# Substitutions at the interface between a nanobody and a thiamine-binding protein

## The starting design on the target surface

The target was a thiamine-binding protein from Bacillota, and the sequence used may be one domain of it. The binder was a nanobody, a single antibody domain that reaches its target mainly through three loops, CDR1 to CDR3. Every structure and every outcome below was computed, and no binding was measured.

Target sequence: MMCGKNPEEHWLSCQLTFCPLGSETFLDEIEEALEIIRQSGLEYEIGSMSTIVKGPGSEVLALLERIAVTMDERGCRFSMPATLSNLCGLQ

Starting nanobody sequence: EVQLVESGGGVVQPGGSLRLSCVASRISVSDNTMAWYRQTPGNQRDWLATISKSGYLNYADSVKGRFTVSRDNAKNTVYLQMNSLRPEDTALYYCRDWGNDYWGQGTLVTVSS

In silico complex, binder last:
Amino acid sequence: MMCGKNPEEHWLSCQLTFCPLGSETFLDEIEEALEIIRQSGLEYEIGSMSTIVKGPGSEVLALLERIAVTMDERGCRFSMPATLSNLCGLQ
Amino acid sequence: EVQLVESGGGVVQPGGSLRLSCVASRISVSDNTMAWYRQTPGNQRDWLATISKSGYLNYADSVKGRFTVSRDNAKNTVYLQMNSLRPEDTALYYCRDWGNDYWGQGTLVTVSS
């Protein structure tokens, strides 16, 4: 079953973890990434080990790009493993 | 250049309502994620509400249930309907094109008896 589906939008679910590397301010960078997700307008759930984001696929991918570009411009080195699925949850 | 112009601020009593407008030029509000923020002197801008490009809505916990964001694509305008206003809602209110990071100049809301 595909969640939140609009026939024209191709919904995706994304599980991601934003991992700043070698930064003395890593908690600020994590919080900034989480704020980007909160403010995006997409459905999200922030977990202890990862964040799940759901929505139209183009918007989900644009959010990932926004996080990456924002952190790159801040001078933050990071790793951000992300898993995309067209299934919104296991049943 | 992109311009966002907020209006509709004013003085209102506690429990009252206001509707803020943000008129955009050089961008389409229907093609961009649009958001509302507010700021009190000496503080950072606080995020309040977002209407995503596809029309999905998120709200900060502090305003959920009292504020509603919407848009009118024909007028290229984003709205913030503010109900059950409290003195702590007194602030300068900003519209933002979230994806492209353009800001308006703000409209002042004062809630006092």
């Amino acid at each position: 079953m595909m969640c939140g589906k609009n026939p024209e939008e191709h919904w995706l679910s994304c599980q991601l973890t934003f991992c700043p590397l070698g930064s003395e301010t890593f908690l600020d960078e994590i919080e900034e990434a989480l704020e980007i997700i909160r403010q995006s307008g997409l459905e999200y759930e922030i977990g202890s080990m990862s964040t799940i984001v759901k929505g139209p696929g183009s918007e989900v991918l644009a959010l990932l790009e926004r996080i990456a570009v924002t952190m790159d411009e801040r001078g933050c080195r990071f790793s951000m493993p992300a898993t995309l699925s067209n299934l919104c949850g296991l049943q | 250049e992109v311009q966002l112009v907020e209006s509709g601020g004013g003085v209102v009593q506690p429990g009252g309502s206001l509707r803020l407008s943000c008129v955009a030029s050089r961008i389409s509000v229907s093609d961009n994620t649009m958001a509302w923020y507010r700021q009190t002197p000496g503080n950072q801008r606080d995020w309040l509400a977002t209407i995503s490009k596809s029309g999905y809505l998120n709200y900060a916990d502090s305003v959920k249930g009292r504020f509603t964001v919407s848009r009118d694509n024909a007028k290229n305008t984003v709205y913030l309907q503010m109900n059950s206003l409290r003195p702590e809602d007194t602030a300068l209110y900003y519209c933002r094109d979230w994806g492209n990071d353009y800001w308006g100049q703000g409209t002042l809301v004062t809630v006092s008896s």

Residues are numbered sequentially along each chain, not by an antibody scheme. In each trial, one or more substitutions were made in the best design so far, called the template, and the result was compared with it.

In the starting model, the nanobody lay across a mostly helical face of the target, next to a short loop (Gly41 and Leu42) and a strand region containing Trp11 and Pro56. The binder's framework residues Tyr37 and Trp47 rested on target Gln39, and Tyr37 also hydrogen-bonded to it. In CDR2, the Thr50 side chain hydrogen-bonded to the backbone of Gln39, while Ser52 and Ser54 both hydrogen-bonded to target Glu59. Tyr56 reached Glu9, Trp11 and Pro56, and Asn58 sat against Gly41 with a hydrogen bond to the backbone of Leu42. In CDR3, Trp98 covered Ile36, Gln39, Ser40 and Arg66 of the target, and Arg96 lay near Arg66, a residue of the same charge.

## The far end of CDR2 and the CDR3 arginine

Trial 1 combined Tyr56 to Ser, Asn58 to Tyr and Gly99 to Lys. The variant scored far below the template, which was kept. Tyr56 had hydrogen-bonded to target Glu9 and covered Trp11 and Pro56, and serine is too small to cover as much. Asn58 had touched Gly41, and Gly99 had only grazed Arg66, where lysine would bring a second positive charge. No reliable placement was predicted for the new side chains, so the fault cannot be assigned to any one of them.

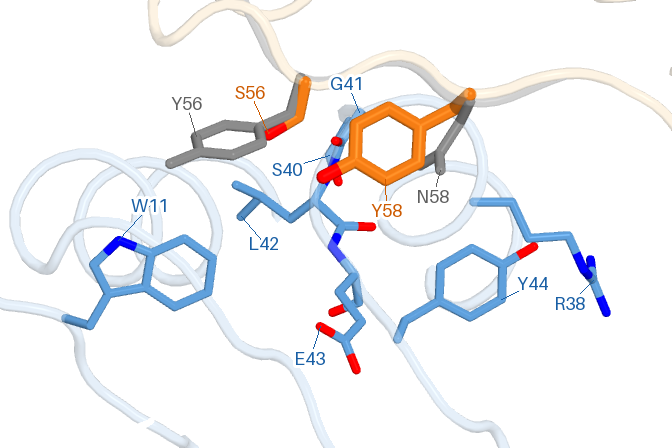
Binder substitutions Asn58 to Tyr and Tyr56 to Ser, laid onto the earlier design's pose, near target Trp11, Gly41 and Leu42 (old side chains gray, new ones orange, target residues blue). Only one of the repeated predictions is pictured each time, with dashes for its possible hydrogen bonds; some don't hold up in repeat predictions, and the text doesn't count them.

Trial 2 changed Arg96 to Trp, alone. It scored far below the template, so Arg96 stayed. This CDR3 arginine had been close to the target's Arg66, and removing a like charge might have been expected to help. The recorded contacts do not explain why it did not, and the tryptophan had no dependable modelled position.

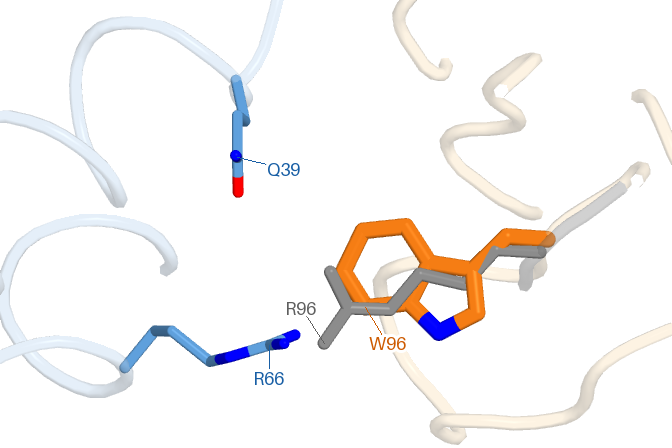
Binder substitution Arg96 to Trp, near target Gln39 and Arg66.

## CDR2 between Trp11 and Glu59

Trial 3 changed Tyr56 to Ile. The two designs scored about level, and the template was not replaced. Isoleucine gave up the hydrogen bond to target Glu9 and the contact with Pro56, but it kept Trp11 and added Gly41 and Glu43. Nearby, the binder's Lys53 came to rest on Glu59, and Ser54 on Pro56. The new contacts probably offset the lost hydrogen bond.

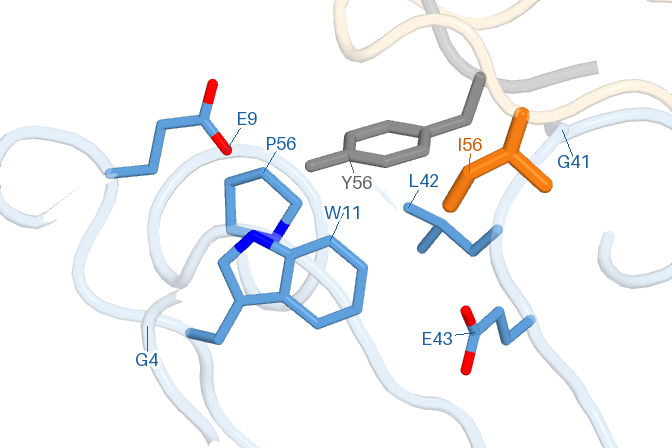
Binder substitution Tyr56 to Ile, near target Glu9, Trp11, Glu43 and Pro56.

Trial 4 changed Ser52 to Gly, and the variant scored below the template, which stayed in place. Ser52 had touched target Gly41 and hydrogen-bonded to Glu59. Glycine has no side chain with which to make that bond, which is the likely reason for the drop, although the variant's own placement was uncertain.

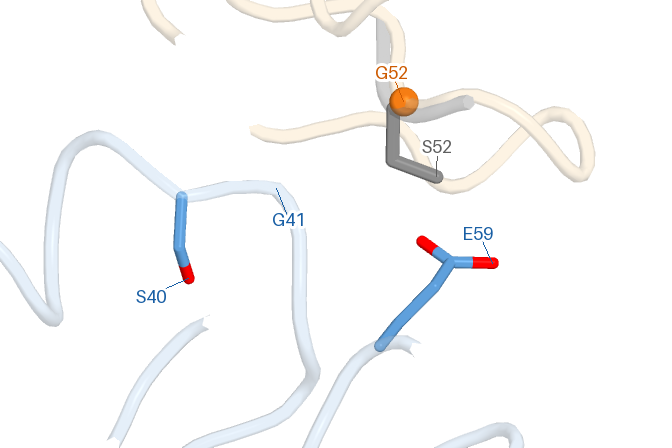
Binder substitution Ser52 to Gly, laid onto the earlier design's pose, near target Gly41 and Glu59.

## The CDR3 rim and the Trp11 contact

Trial 5 changed Gly99 to Thr. This design scored above the template and replaced it. Threonine, like the glycine before it, made only marginal contact with target Arg66. The one recorded gain was elsewhere, where the Asn58 side chain of the binder now hydrogen-bonded to the backbone of Arg38. How residue 99 might have caused that is not clear from the contacts.

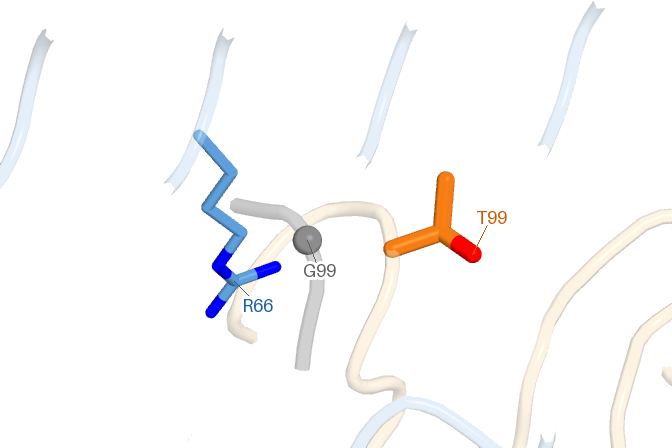
Binder substitution Gly99 to Thr, near target Arg66.

Trial 6 returned to position 56, with Tyr56 to Met. The variant scored above the template and was carried forward. In the model of the new template, Tyr56 had touched only target Trp11. Methionine kept that contact and added Leu42 and Glu43. A flexible, apolar side chain probably suits the surface formed by Trp11 and Leu42.

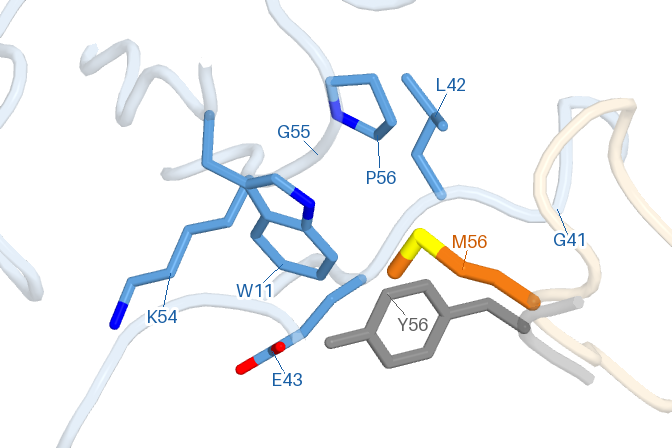
Binder substitution Tyr56 to Met, near target Trp11, Leu42 and Glu43.

## The middle of CDR2, from Thr50 to residue 58

Trial 7 combined Ser52 to Thr, Lys53 to Pro and Leu57 to Thr. Together they scored above the template, and all three were kept. Ser52 had been touching target Gly41 in this template. Thr52 did the same and also hydrogen-bonded to Glu59. Pro53 lay against Glu59, which Lys53 had hardly met, while residue 57 stayed at the margin of Gly41 before and after. The binder's unchanged Thr50 also gained contact with Ser40. The firmer hold on Glu59 may account for the gain, but the three substitutions were not separated.

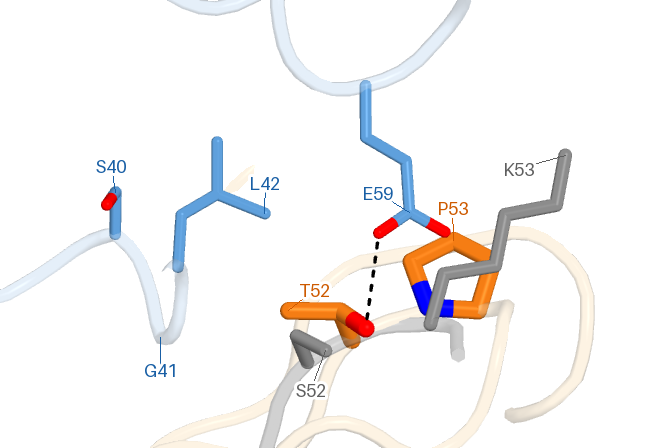
Binder substitutions Ser52 to Thr and Lys53 to Pro, near target Gly41 and Glu59.

Trial 8 combined Pro53 to Ser, Asn58 to Tyr and Arg96 to Lys. The result scored far below the template, and none was adopted. Pro53 had rested on target Glu59, Asn58 on Gly41, and Arg96 had been near Arg66. Lysine preserved the positive charge at 96, so loss of charge cannot be the cause there. With no trustworthy pose for the new residues, the contacts leave the cause open.

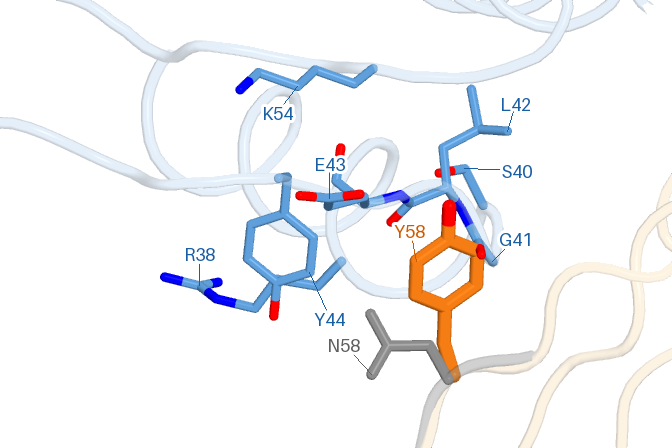
Binder substitution Asn58 to Tyr, laid onto the earlier design's pose, near target Arg38, Gly41 and Leu42.

Trial 9 combined Thr33 to Arg, in CDR1, with Pro53 to Asn and Thr99 to Ala. It too scored far below the template, which was retained. Thr33 and Thr99 had made only slight contact with target Ser40 and Arg66, whereas Pro53 had been packed against Glu59. The model did not settle the three replacements, so their separate effects are unknown.

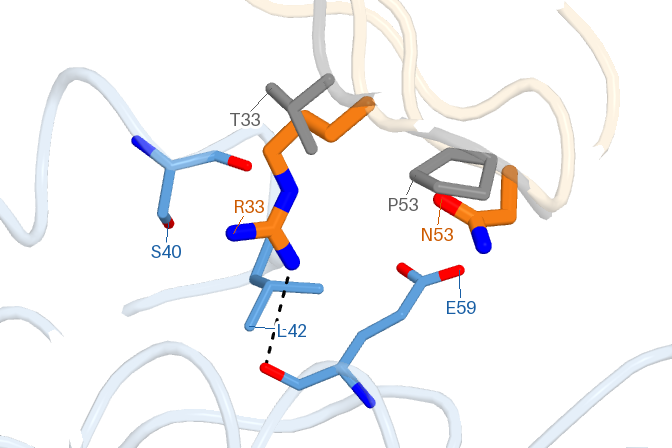
Binder substitutions Thr33 to Arg and Pro53 to Asn, near target Ser40, Leu42 and Glu59.

Trial 10 combined Thr57 to Leu and Asn58 to Gly. The pair scored above the template and became part of it. Leu57 touched target Gly41 as lightly as Thr57 had, and Gly58 gave up most of the contact Asn58 had made there. In CDR3, Trp98 gained Leu63 but lost Gln39 and its backbone hydrogen bond to Arg66. Trp47 lost Arg38, and the binder's Asp101 came near Glu73, another negative charge. The listed contacts were therefore mixed, and they do not clearly account for the gain.

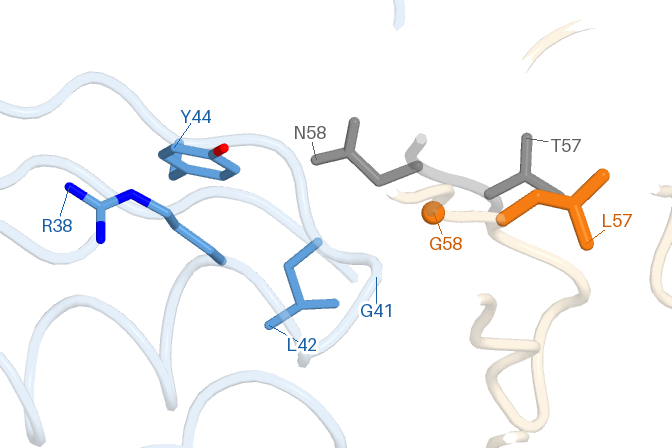
Binder substitutions Asn58 to Gly and Thr57 to Leu, near target Arg38, Gly41 and Leu42.

## Threonines 50 and 52, and their neighbours

Trial 11 changed Thr50 to Ile, alone. The variant scored far below the template, and Thr50 was kept. Its side chain had hydrogen-bonded to the backbone of target Gln39 while touching Gln39 and Gly41. Isoleucine's side chain cannot form a hydrogen bond, which probably explains the loss, though its pose was not well defined.

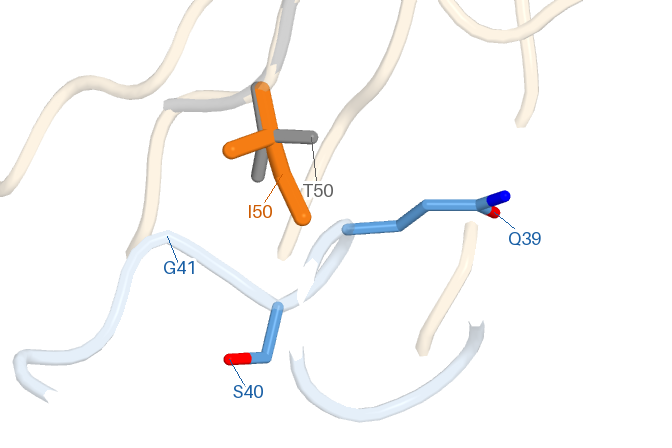
Binder substitution Thr50 to Ile, laid onto the earlier design's pose, near target Gln39, Ser40 and Gly41.

Trial 12 changed Thr52 to Val. It scored far below the template, which remained unchanged. Valine is close to threonine in size, and it still touched target Gly41 and even gained contact with Glu59. Ser54 moved against Pro56, and Asp101 was no longer near Glu73. What disappeared was the hydrogen bond from residue 52 to Glu59, the likeliest reason for the fall.

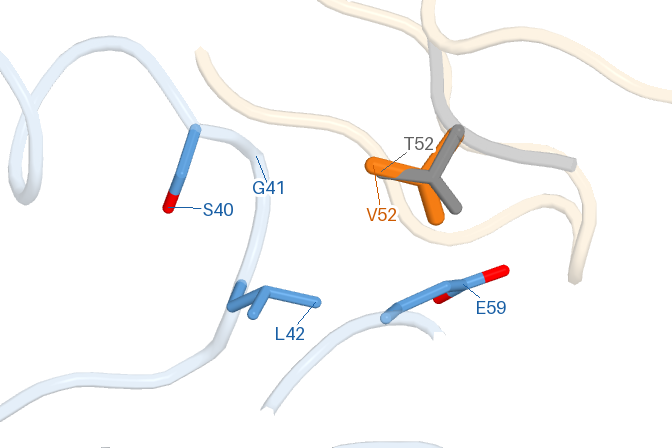
Binder substitution Thr52 to Val, near target Gly41 and Glu59.

Trial 13 combined Pro53 to Lys and Met56 to Tyr. The double variant scored far below the template and was set aside. Lys53 hardly met target Glu59, on which Pro53 had rested. Tyr56 recovered the hydrogen bond to Glu9 and touched Lys5, Trp11 and Pro56, but lost the Leu42 contact that Met56 had made. Asp101 also moved away from Glu73. More contacts at 56 did not rescue the design, and the two substitutions cannot be judged separately.

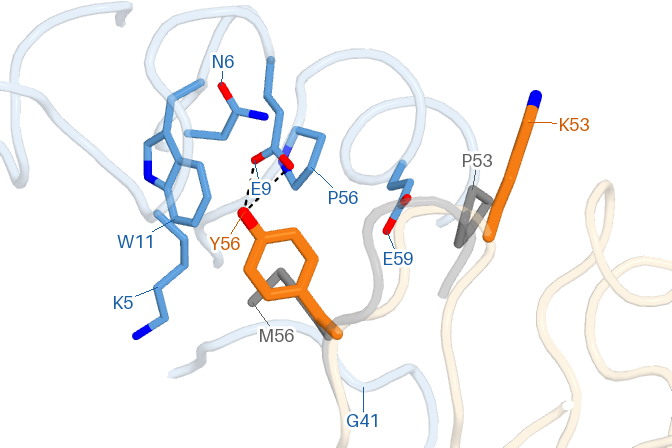
Binder substitutions Met56 to Tyr and Pro53 to Lys, near target Glu9, Trp11, Pro56 and Glu59.

Trial 14 changed Gly58 to His. It scored far below the template, so glycine stayed. Gly58 had only skimmed target Gly41, while histidine pressed on both Gly41 and Leu42. The added contact did not pay, perhaps because a bulky ring is hard to fit there.

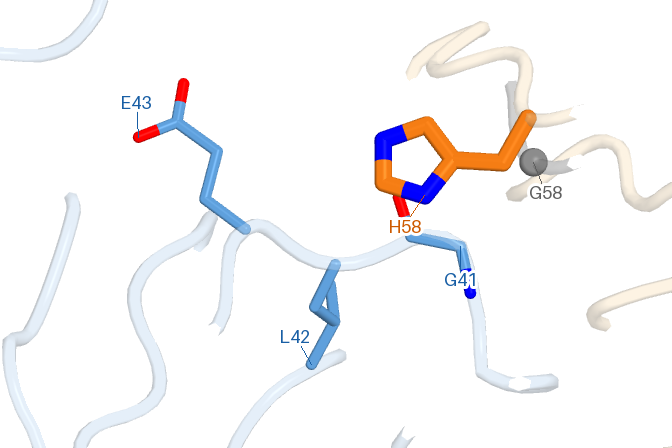
Binder substitution Gly58 to His, near target Gly41, Leu42 and Glu43.

## CDR2 and the Trp98 contact

Trial 15 combined Leu57 to Thr, Gly58 to Asp and Trp98 to Glu. The triple variant scored far below the template, and nothing was carried forward. Residues 57 and 58 had been marginal to target Gly41, but Trp98 had covered Ile36, Ser40, Leu63 and Arg66. Glutamate could pair with Arg66 by charge, yet it is poorly suited to apolar Ile36 and Leu63. That may have contributed, although the new positions were unresolved and the three substitutions came together.

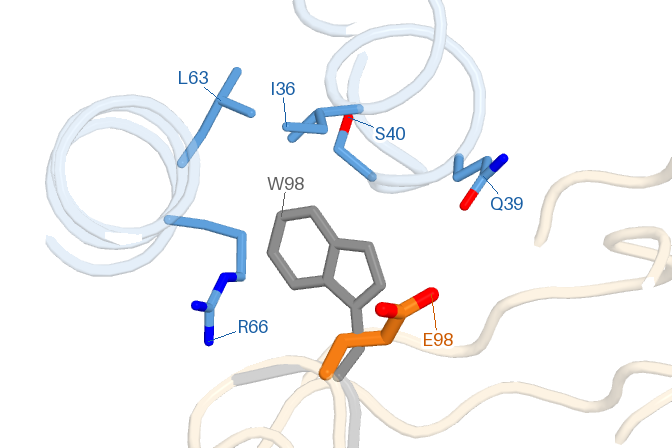
Binder substitution Trp98 to Glu, laid onto the earlier design's pose, near target Ile36, Leu63 and Arg66.

Trial 16 combined Thr50 to Ile, Thr52 to Asn and Thr99 to Phe. It scored far below the template, which was left as it was. Thr50 had bonded to the backbone of target Gln39, Thr52 to Glu59, and Thr99 had grazed Arg66. Isoleucine at 50 had already lowered the score by itself, so it probably contributed here. The model gave no dependable view of the new side chains, and the parts played by Asn52 and Phe99 remain unknown.

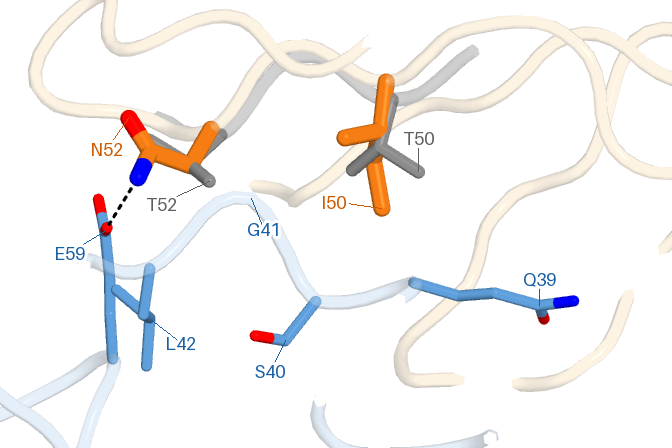
Binder substitutions Thr52 to Asn and Thr50 to Ile, near target Gln39, Gly41 and Glu59.

Trial 17 combined Thr52 to Ile and Leu57 to Asn. The pair scored below the template, which was not replaced. Ile52 touched target Gly41 and Pro56 but lost the hydrogen bond to Glu59, and Ser54 lost both of its own bonds to that residue. Trp98 regained Gln39 and its backbone bond to Arg66, but lost Leu63. Residue 57 stayed marginal. The loss of hydrogen bonding at Glu59 probably outweighed the gains.

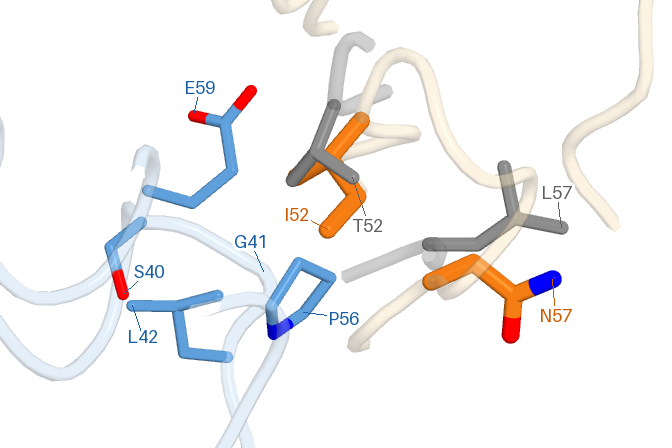
Binder substitutions Thr52 to Ile and Leu57 to Asn, near target Gly41, Pro56 and Glu59.

## The final interface

The best design was the template formed in trial 10. It differed from the start by Ser52 to Thr, Lys53 to Pro, Tyr56 to Met, Asn58 to Gly and Gly99 to Thr, with Leu57 back to its original identity. It scored far above the starting design, and its interface was predicted with confidence.

Final nanobody sequence: EVQLVESGGGVVQPGGSLRLSCVASRISVSDNTMAWYRQTPGNQRDWLATITPSGMLGYADSVKGRFTVSRDNAKNTVYLQMNSLRPEDTALYYCRDWTNDYWGQGTLVTVSS

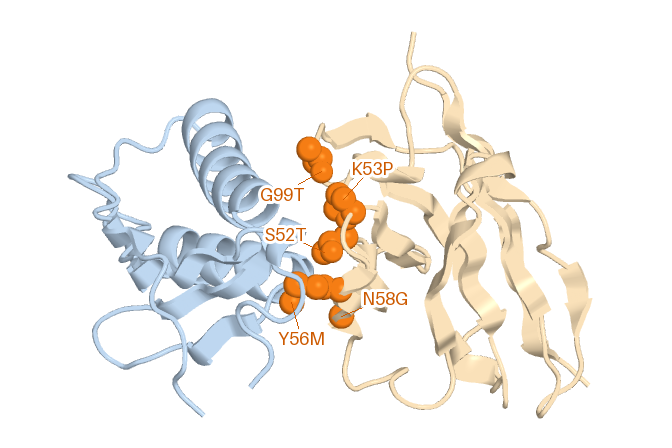
The whole final complex, target pale blue and binder pale orange, with the side chains that differ from the start as orange spheres.

## What this target wants from a binder

The predictions favored a CDR2 that hydrogen-bonds to two places on the target, the backbone of Gln39 and the side chain of Glu59. Position 50 needed a small hydroxyl side chain, and threonine served where isoleucine failed. Position 52 also favored threonine. Glycine and valine there each lowered the score alone, and isoleucine did so alongside another substitution. Ser54, which bonded to Glu59 as well, was never varied.

At position 56, beside target Trp11 and Leu42, methionine was favored over tyrosine, while isoleucine only matched tyrosine in the starting design. Position 58, facing Gly41, was best kept small. Histidine failed there alone, and tyrosine and aspartate appeared only in failing combinations. Proline at 53 belonged to the best design, but its own effect was never isolated. Residue 57 hardly touched the target, and its preference stayed unclear.

In CDR3, the predictions supported keeping Trp98 as a broad aromatic cover over Ile36, Ser40, Leu63 and Arg66, although its only replacement, glutamate, was tested with other substitutions. Arg96 was best left alone: tryptophan failed there outright, for reasons the contacts do not show. Threonine at 99 was a gain over glycine despite its slight contact.

The main things to avoid were apolar replacements for Thr50 and Thr52, and bulk at position 58. Added contact was a poor guide by itself, since valine at 52 and histidine at 58 both touched more of the target and still scored far lower.